Target, a histidine triad (HIT) protein from Bacillota: MAFDNTCFYCTKSEPLDTLMIEVCKLQVSTLYLMKDQTHKGRCVVALNDHKKELFELGEDERCMYMEDISNVAKALSELFSPDKINYAGYGDGVTHMHFHVVPKYKGGPEWGNPFSVSLEDKKILSKEEYDERIKLISNKLK

Starting binder, a nanobody (VHH): QVQLQESGGGLVQAGGSLRLSCAASGSKISLYTAGWYRQAPGKQREFVAISLATLTNYAGSVKGRFTISRDNAKNTVYLQMNSLEPEDTAVYYCNVFDWASNYWGQGTQVTVSA

Co-folded model of the target and the binder:
Amino acid sequence: MAFDNTCFYCTKSEPLDTLMIEVCKLQVSTLYLMKDQTHKGRCVVALNDHKKELFELGEDERCMYMEDISNVAKALSELFSPDKINYAGYGDGVTHMHFHVVPKYKGGPEWGNPFSVSLEDKKILSKEEYDERIKLISNKLK
Amino acid sequence: QVQLQESGGGLVQAGGSLRLSCAASGSKISLYTAGWYRQAPGKQREFVAISLATLTNYAGSVKGRFTISRDNAKNTVYLQMNSLEPEDTAVYYCNVFDWASNYWGQGTQVTVSA
């Protein structure tokens, strides 16, 4: 298993804690709540192993990873009633395999357009607000 | 497409202070997560400080002594380093990234003499 000292998913280091909050472990991945909550409920599903491309996963691991992503999306759908969920795996900046799972709402941010990888006006919540969302999501996935 | 240029490094006595600057061009730093890393001779590059919007975090070894900040109007990230120790001697690198991009500066040398 490759380990990259500059990868915050590998090191579980302070950059990870600044960007997102661990919600729970899944089959082959870990679920994180993004601290930028401009898209309410936006999460990241990061593969546990340091792999960079979908084709590096064996068939069983890849199936379980897609199942992990699907289960997260279902939980977010039931909790937040989005009009649609967007999915993206961007790796140019952070190469460790991860997917954004992004609920979107009609009349809300970026409806009708791809969600932005970078937003100037980020929505940062209070600790209590993050804790509430994490509790709701983790309970739904039990 | 983002270029980063560090400045402000130099030689300083233990207990002293330095302020590092990282000037960005090619895009707005307000879009990115910004940070500082350092590399001492014979060691791996290590995390120092990170800033995302109003959120900041620091390596344990520098917490309380170093402060990361931004000036979006000048498109610049800063690292204020106080109470410097010889163990802080390293090349300091500015970093900005998002999920699609990751950019590094060329580094600035900080040397802290006993």

Residues are numbered sequentially along each chain, not by an antibody scheme. Everything said here about structures and binding comes from computational prediction rather than measurement.

The site on the target combines helix residues (Phe8, Tyr9, Thr18, Leu19), strand residues (Met20, Met34, His98, His100) and loops, including Glu14–Pro15, Lys35, Tyr90–Val94 and much of Val117–Ile124.

In the starting binder, CDR3 places Trp99 among the target's Phe8, Leu19, Met20, Met34, Val94, His98, His100 and Val117, with the binder's Phe97 alongside. CDR2 lies across the target's Glu14, Pro15, Thr18 and Leu19 and extends to Lys35, Lys122 and Ile124. CDR1 gathers around the target's Glu120. Each mutant is compared with the parent, meaning the best design up to that point.

## Ala53Gly, Leu55Glu, Ala100Leu

This mutant ranks worse than the parent. In CDR2, Gly53 gives up alanine's contact with the target's Lys122, while Glu55 trades nonpolar contact with the target's Lys35 and Ile124 for a salt bridge to Lys35. In CDR3, Leu100 keeps the target's Val117 and also reaches Tyr90 and Asp92. The thinner CDR2 packing may outweigh these additions, but the mutations cannot be judged separately.

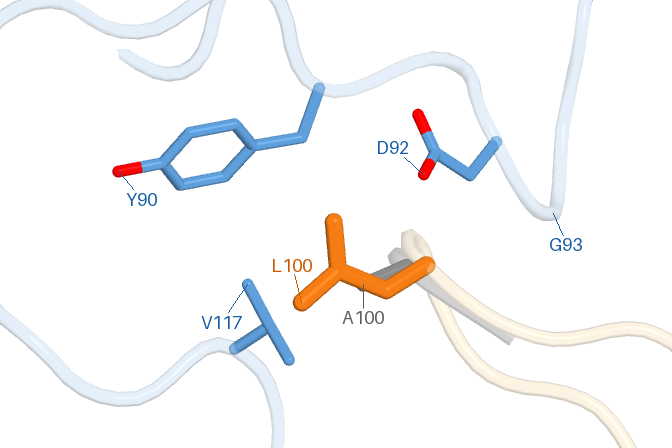
Ala100Leu, with the old side chain in gray, the new one in orange and the target's Tyr90, Asp92, Gly93 and Val117 in blue. Throughout, dashed lines are the polar contacts of just the one model drawn; the discussion ignores those that don't recur across predictions.

## Ser101Leu

The ranking is essentially unchanged. Serine and leucine at this CDR3 position both only graze the target's Asp92 and Gly93, so the larger side chain apparently finds little to bury itself against. Contacts elsewhere shift in both directions, and the parent stays.

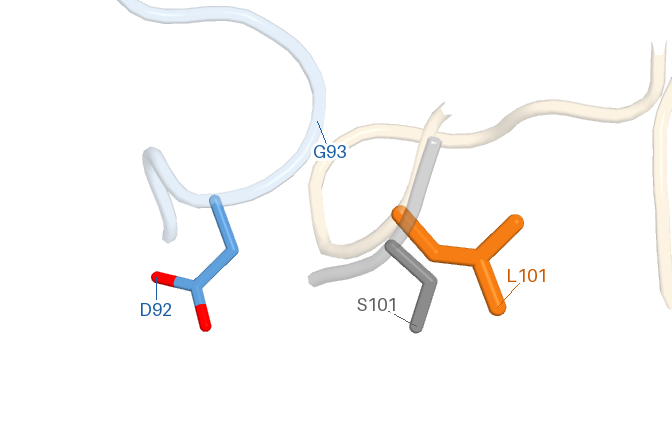
Ser101Leu near the target's Asp92 and Gly93.

## Leu31Tyr

In silico, this CDR1 mutant performs about as well as the parent. Tyr31 rests against the target's Glu120, as leucine does, and adds backbone hydrogen bonds with Ser118 and Lys122. Such bonds need no particular side chain, and the ring brings no evident advantage. Leu31 is retained.

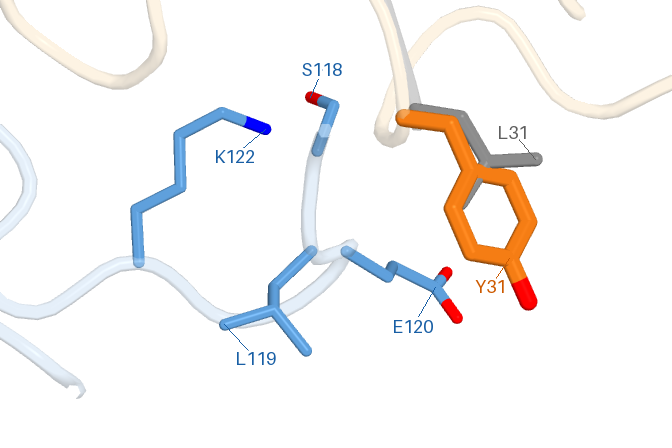
Leu31Tyr with the target's Ser118, Leu119, Glu120 and Lys122.

## Ser30Asn, Leu31Asp, Leu55Ile

Together these give a predicted loss. Ser30 hydrogen-bonds to the target's Glu120 and, through the backbone, to Lys122, whereas Asn30 makes no lasting contact. Asp31 gains a backbone bond with Lys122 but brings a negative charge close to Glu120. In CDR2, Ile55 keeps leucine's partners and adds the target's Thr18. Charge repulsion and the detachment of position 30 are both plausible causes.

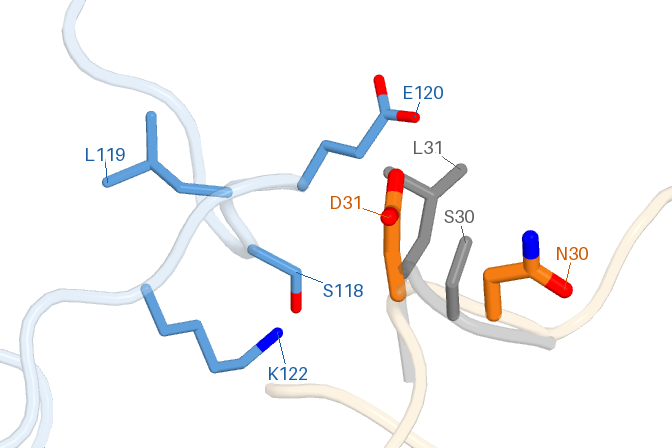
Leu31Asp and Ser30Asn beside the target's Ser118, Leu119, Glu120 and Lys122.

## Ala100Val

The mutant outperforms the parent in silico. Alanine at this CDR3 position touches the target's Val117, while valine lies against Tyr90 and Asp92 instead. Its branched, nonpolar side chain probably covers that loop better, enough to offset hydrogen bonds lost from the binder's Asn57 and Asn102 to the target backbone. Leu100 reaches the same residues, which hints that the CDR2 changes are what hold the earlier triple mutant back. Ala100Val is carried forward in the new parent.

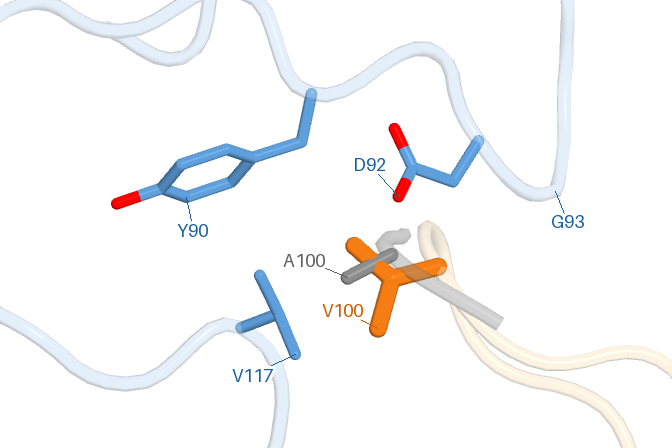
Ala100Val among the target's Tyr90, Asp92, Gly93 and Val117.

## Thr54Val

By the model, this mutant is less likely to bind. Thr54 in CDR2 only brushes the target's Ile124, and valine, similar in shape but lacking the hydroxyl, makes fuller contact with it. The contacts do not explain the loss. Thr54 stays.

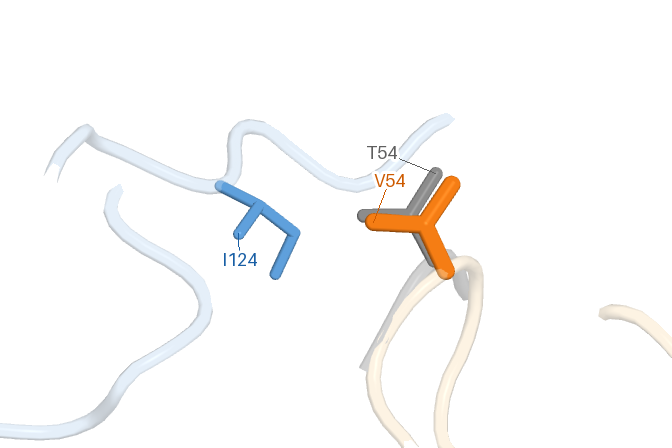
Thr54Val next to the target's Ile124.

## Ala53Met, Phe97Tyr, Trp99Gln

The predicted loss is large. Met53 meets the target's Lys122 and Ile124, just as alanine does in the current parent. In CDR3, Tyr97 keeps the target's Pro15 and Leu19 but loses Phe8 and Val94. Gln99 forms hydrogen bonds involving His98 and Val117, yet no longer packs against Leu19, Met20, Val94 or His98. Adding polar groups at both positions probably suits this largely hydrophobic pocket poorly, although neither change is isolated here.

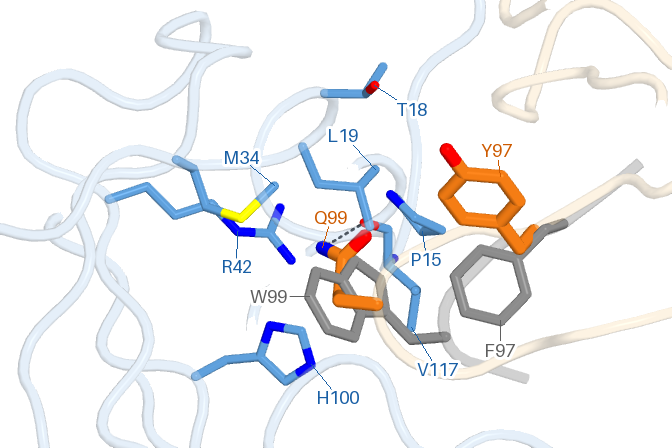
Trp99Gln and Phe97Tyr with the target's Pro15, Thr18, Leu19, Met34, Arg42, His100 and Val117.

## Thr33Val, Ala53Gly, Phe97Tyr

This combination ranks far worse. Val33 in CDR1 makes firmer contact with the target's Leu19 than threonine does. Gly53, however, loses the target's Ile124 and scarcely reaches Lys122, and Tyr97 keeps only Leu19, leaving Phe8, Pro15 and Val94. Reduced nonpolar contact in both CDR2 and CDR3 is a likely explanation.

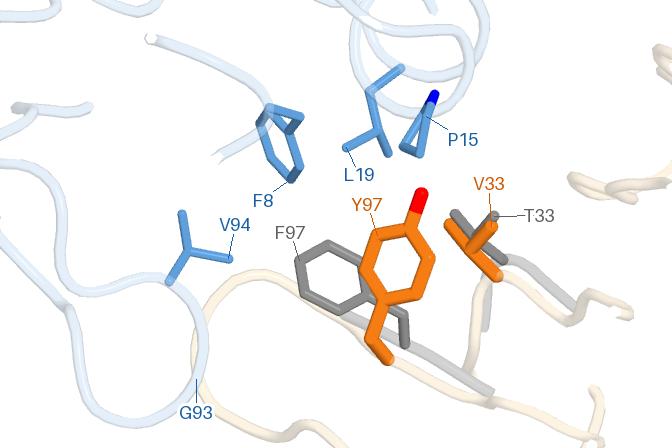
Phe97Tyr and Thr33Val with the target's Phe8, Pro15, Leu19, Gly93 and Val94.

## Leu52Gln

On its own, this mutation makes the design much less likely to bind, by the model. Leu52 in CDR2 spans the target's Thr18, Leu19 and Lys122, while glutamine holds on to Lys122 alone. The helix surface at Thr18 and Leu19 seems to need a hydrophobic partner, which an amide of similar size cannot supply.

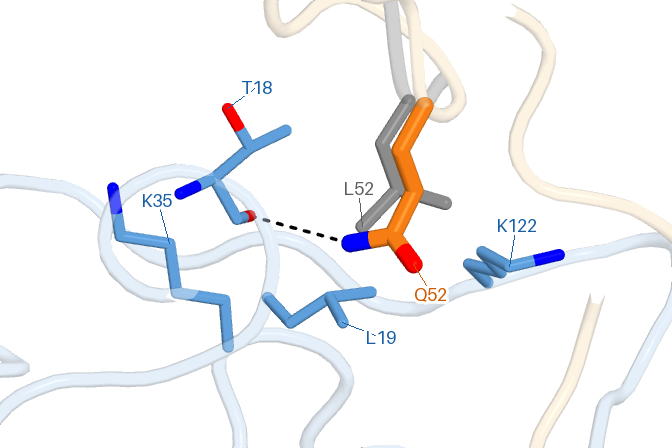
Leu52Gln with the target's Thr18, Leu19, Lys35 and Lys122.

## Ser30Thr, Leu55Thr, Asn57Ser

The mutant underperforms badly in silico. In the parent, Ser30 hydrogen-bonds to the target's Glu120 and Lys122, Leu55 lies against Lys35 and Ile124, and Asn57 hydrogen-bonds to Glu14. The mutant cannot be placed reliably on the target, so its contacts are unknown. Shortening both CDR2 side chains may remove too much support, but the cause is unresolved.

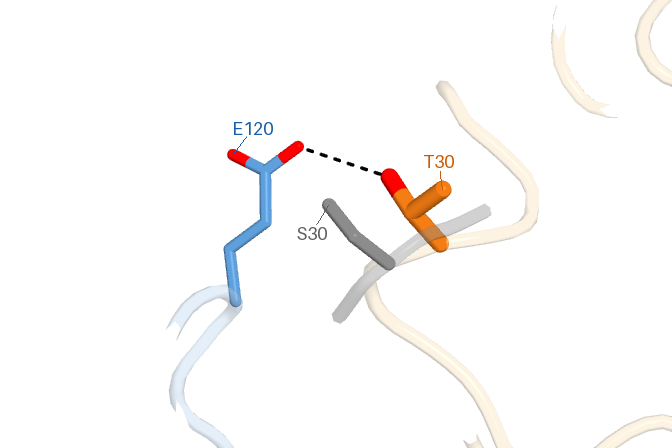
Ser30Thr near the target's Glu120.

## Ile50Ser

This single change brings a large predicted loss. Ile50 in CDR2 covers the target's Glu14, Pro15 and Thr18, and with serine there the prediction settles on no trustworthy binding arrangement. A small hydroxyl side chain presumably cannot replace the nonpolar bulk that seats the binder against Pro15 and its neighbors.

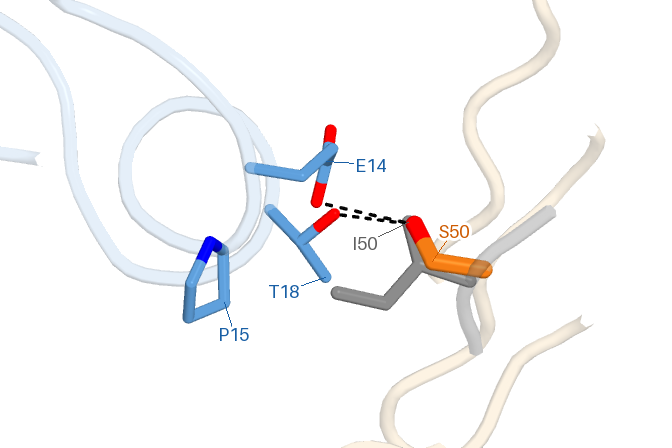
Ile50Ser with the target's Glu14, Pro15 and Thr18.

## Leu31Trp, Thr33Ser, Leu52Glu

The mutant ranks far below the parent. Trp31 adds a hydrogen bond to the target's Glu120, but the backbone bonds from binder positions 30 and 31 to Lys122 disappear, as does the salt bridge from the binder's Lys28 to Glu120. Ser33, like threonine, only skims the target's Leu19. Glu52 gains a salt bridge with Lys122 and loses Thr18. The result fits the poor showing of glutamine at position 52, though the disturbed CDR1 may also contribute.

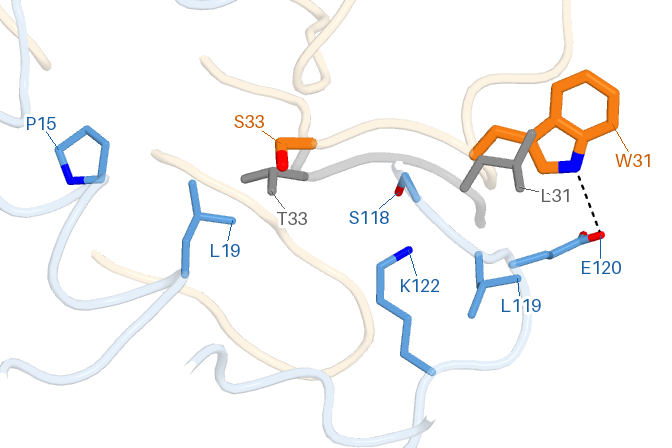
Leu31Trp and Thr33Ser with the target's Pro15, Leu19, Ser118, Leu119, Glu120 and Lys122.

## Leu31Ile, Thr54Leu, Leu55Phe

These mutations leave the design less likely to bind, by the model. Ile31 exchanges a backbone bond with the target's Ser118 for packing against it, and the binder's Ser30 loses its hydrogen bond to Glu120. In CDR2, Leu54 finds no consistent partner, while Phe55 keeps the target's Lys35 and Ile124 and extends to Tyr130. No single cause stands out, but this is another loss involving a nonpolar replacement for Thr54.

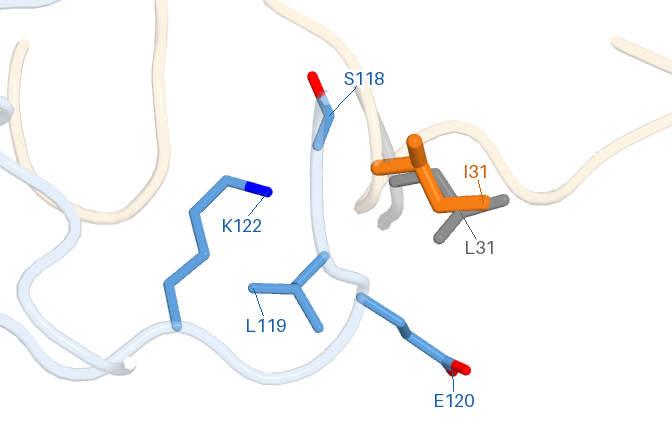
Leu31Ile beside the target's Ser118, Leu119, Glu120 and Lys122.

## Thr33Phe, Asp98Ile, Trp99Phe

A large predicted loss follows. In the parent, Thr33 sits just within reach of the target's Pro15 and Leu19, Asp98 touches Val117, and Trp99 fills the hydrophobic pocket. The mutant has no reliable modelled position on the target. A bulky ring at 33 could crowd the interface, or the CDR3 changes could reshape the loop, but there are no contacts to distinguish these possibilities.

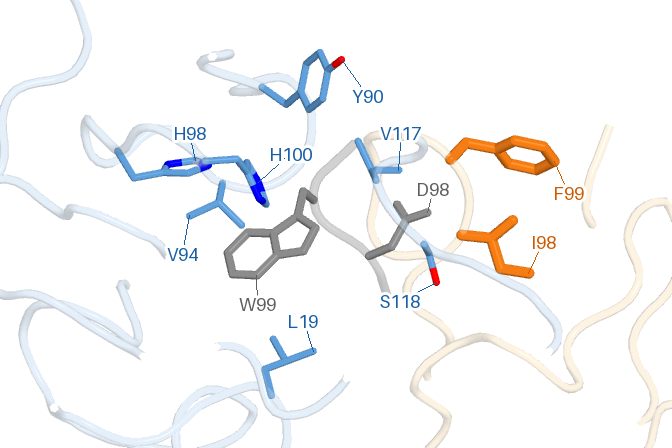
Trp99Phe and Asp98Ile, with the mutant laid onto the parent's pose, near the target's Leu19, Tyr90, Val94, His98, His100, Val117 and Ser118.

## Lys28Arg, Ser30Lys, Leu52Phe

There is no clear predicted gain or loss. Arg28 preserves the salt bridge with the target's Glu120. Lys30 gives up serine's hydrogen bond to Glu120 and forms a salt bridge with Asp121. Phe52 retains the target's Thr18, Leu19 and Lys122 and adds Asp36, consistent with this position accepting a hydrophobic side chain more readily than a polar one. None of the mutations is carried forward.

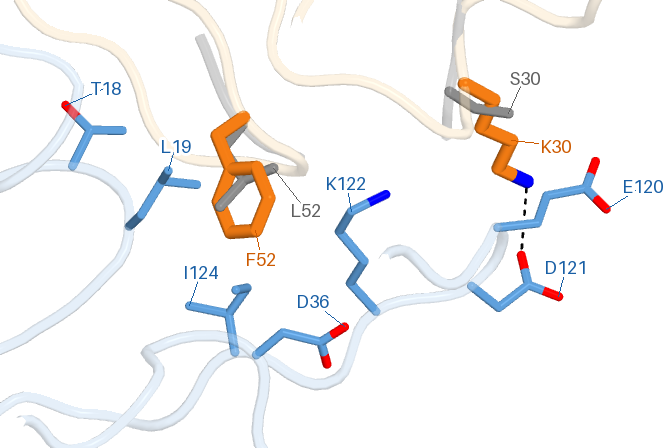
Leu52Phe and Ser30Lys with the target's Thr18, Leu19, Asp36, Glu120, Asp121, Lys122 and Ile124.

## Lys28Asn

This mutant ranks level with the parent. Asparagine at this CDR1 position replaces the salt bridge to the target's Glu120 with a hydrogen bond. A neutral polar partner appears to be sufficient, so the charge probably contributes little. The parent keeps Lys28.

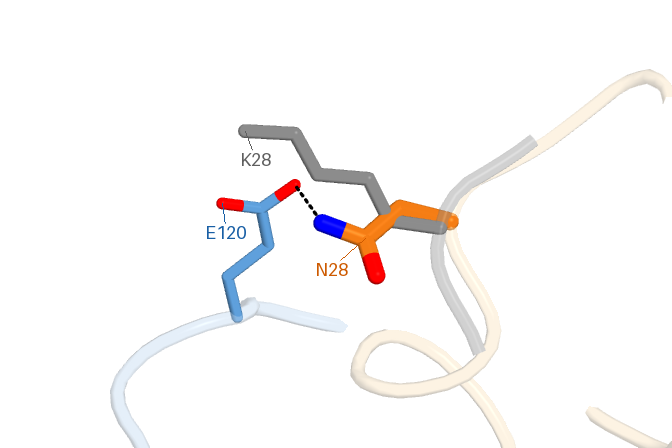
Lys28Asn facing the target's Glu120.

## Ser30Gly, Trp99Phe, Ser101Gly

The combination gives a predicted gain. Gly30 drops the hydrogen bond to the target's Glu120 but keeps the backbone bond with Lys122. Phe99 still touches the target's Leu19, Met20, Met34 and His100, though it no longer packs against Val94, His98 or Val117. Its backbone now bonds with Val94 as well as Gly93. Gly101, like serine, hardly meets the target, but the binder's Phe97 and Asn102 both gain contact with Gly93.

A smaller ring and a flexible glycine may let CDR3 settle closer to the target loop, though no one mutation can take the credit. The result also suggests that Trp99Phe alone does not explain the earlier loss with Thr33Phe and Asp98Ile. All three mutations enter the new parent.

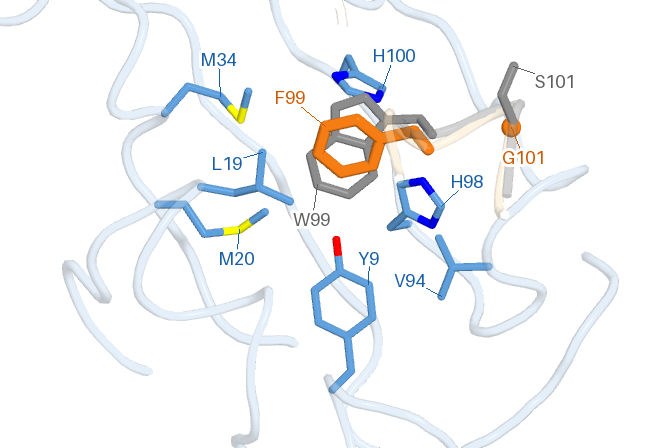
Trp99Phe and Ser101Gly with the target's Tyr9, Leu19, Met20, Met34, Val94, His98 and His100.

## Phe97Tyr

Tested alone, this CDR3 mutation ranks worse. Tyrosine keeps phenylalanine's contacts with the target's Phe8, Pro15, Leu19, Gly93 and Val94, but the binder's Phe99 loses its backbone bond with Val94. The added hydroxyl may be awkward to accommodate in these nonpolar surroundings, nudging the loop. That would fit both earlier mutants carrying Tyr97. Phe97 stays.

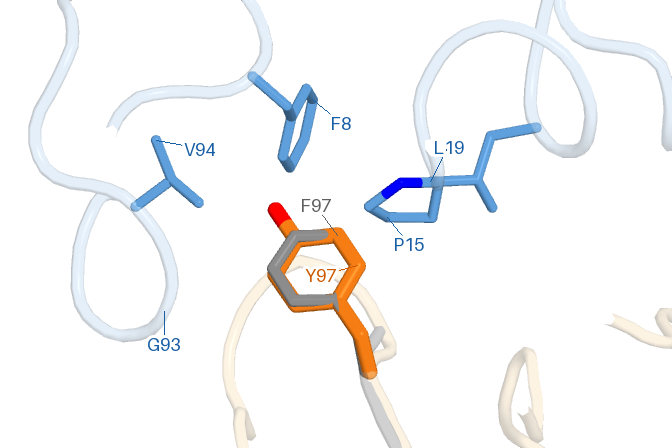
Phe97Tyr among the target's Phe8, Pro15, Leu19, Gly93 and Val94.

## Final design and what the target favors

The best design carries Ser30Gly, Trp99Phe, Ala100Val and Ser101Gly. It ranks far better than the starting binder, and its interface is predicted with confidence.

Final sequence: QVQLQESGGGLVQAGGSLRLSCAASGSKIGLYTAGWYRQAPGKQREFVAISLATLTNYAGSVKGRFTISRDNAKNTVYLQMNSLEPEDTAVYYCNVFDFVGNYWGQGTQVTVSA

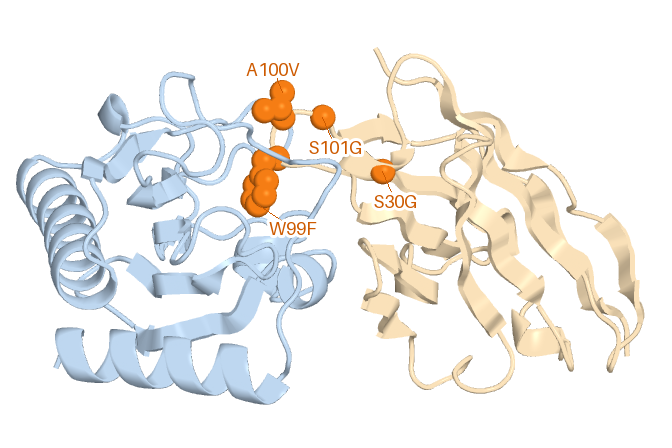
The final complex, with the target in pale blue, the binder in pale orange and side chains that differ from the start as orange spheres.

The predictions favor a hydrophobic center supplied by CDR3 and CDR2. Binder position 97 prefers phenylalanine against the target's Phe8, Pro15, Leu19 and Val94. Position 99 suits an aromatic ring against Leu19, Met20, Met34 and His100, and valine at 100 covers Tyr90, Asp92 and Val117. Backbone hydrogen bonds to the target's Gly93 and Val94 accompany this packing. In CDR2, position 50 needs nonpolar bulk such as isoleucine over Pro15 and Thr18, and position 52 needs leucine, or possibly phenylalanine, over Thr18 and Leu19.

CDR1 is more tolerant around the target's Glu120. Lysine and asparagine both serve at binder position 28, as do leucine and tyrosine at 31, and the best design has no side chain at 30.

The clearest things to avoid are polar replacements at binder positions 50 and 52, tyrosine at 97 and valine at 54. Glutamine at 99, glycine at 53, an acidic residue at 31 and polar residues at 55 are also suspect, although they appear only in combinations. In these predictions, extra salt bridges at the rim bring no evident gain, and preserving the nonpolar center matters more.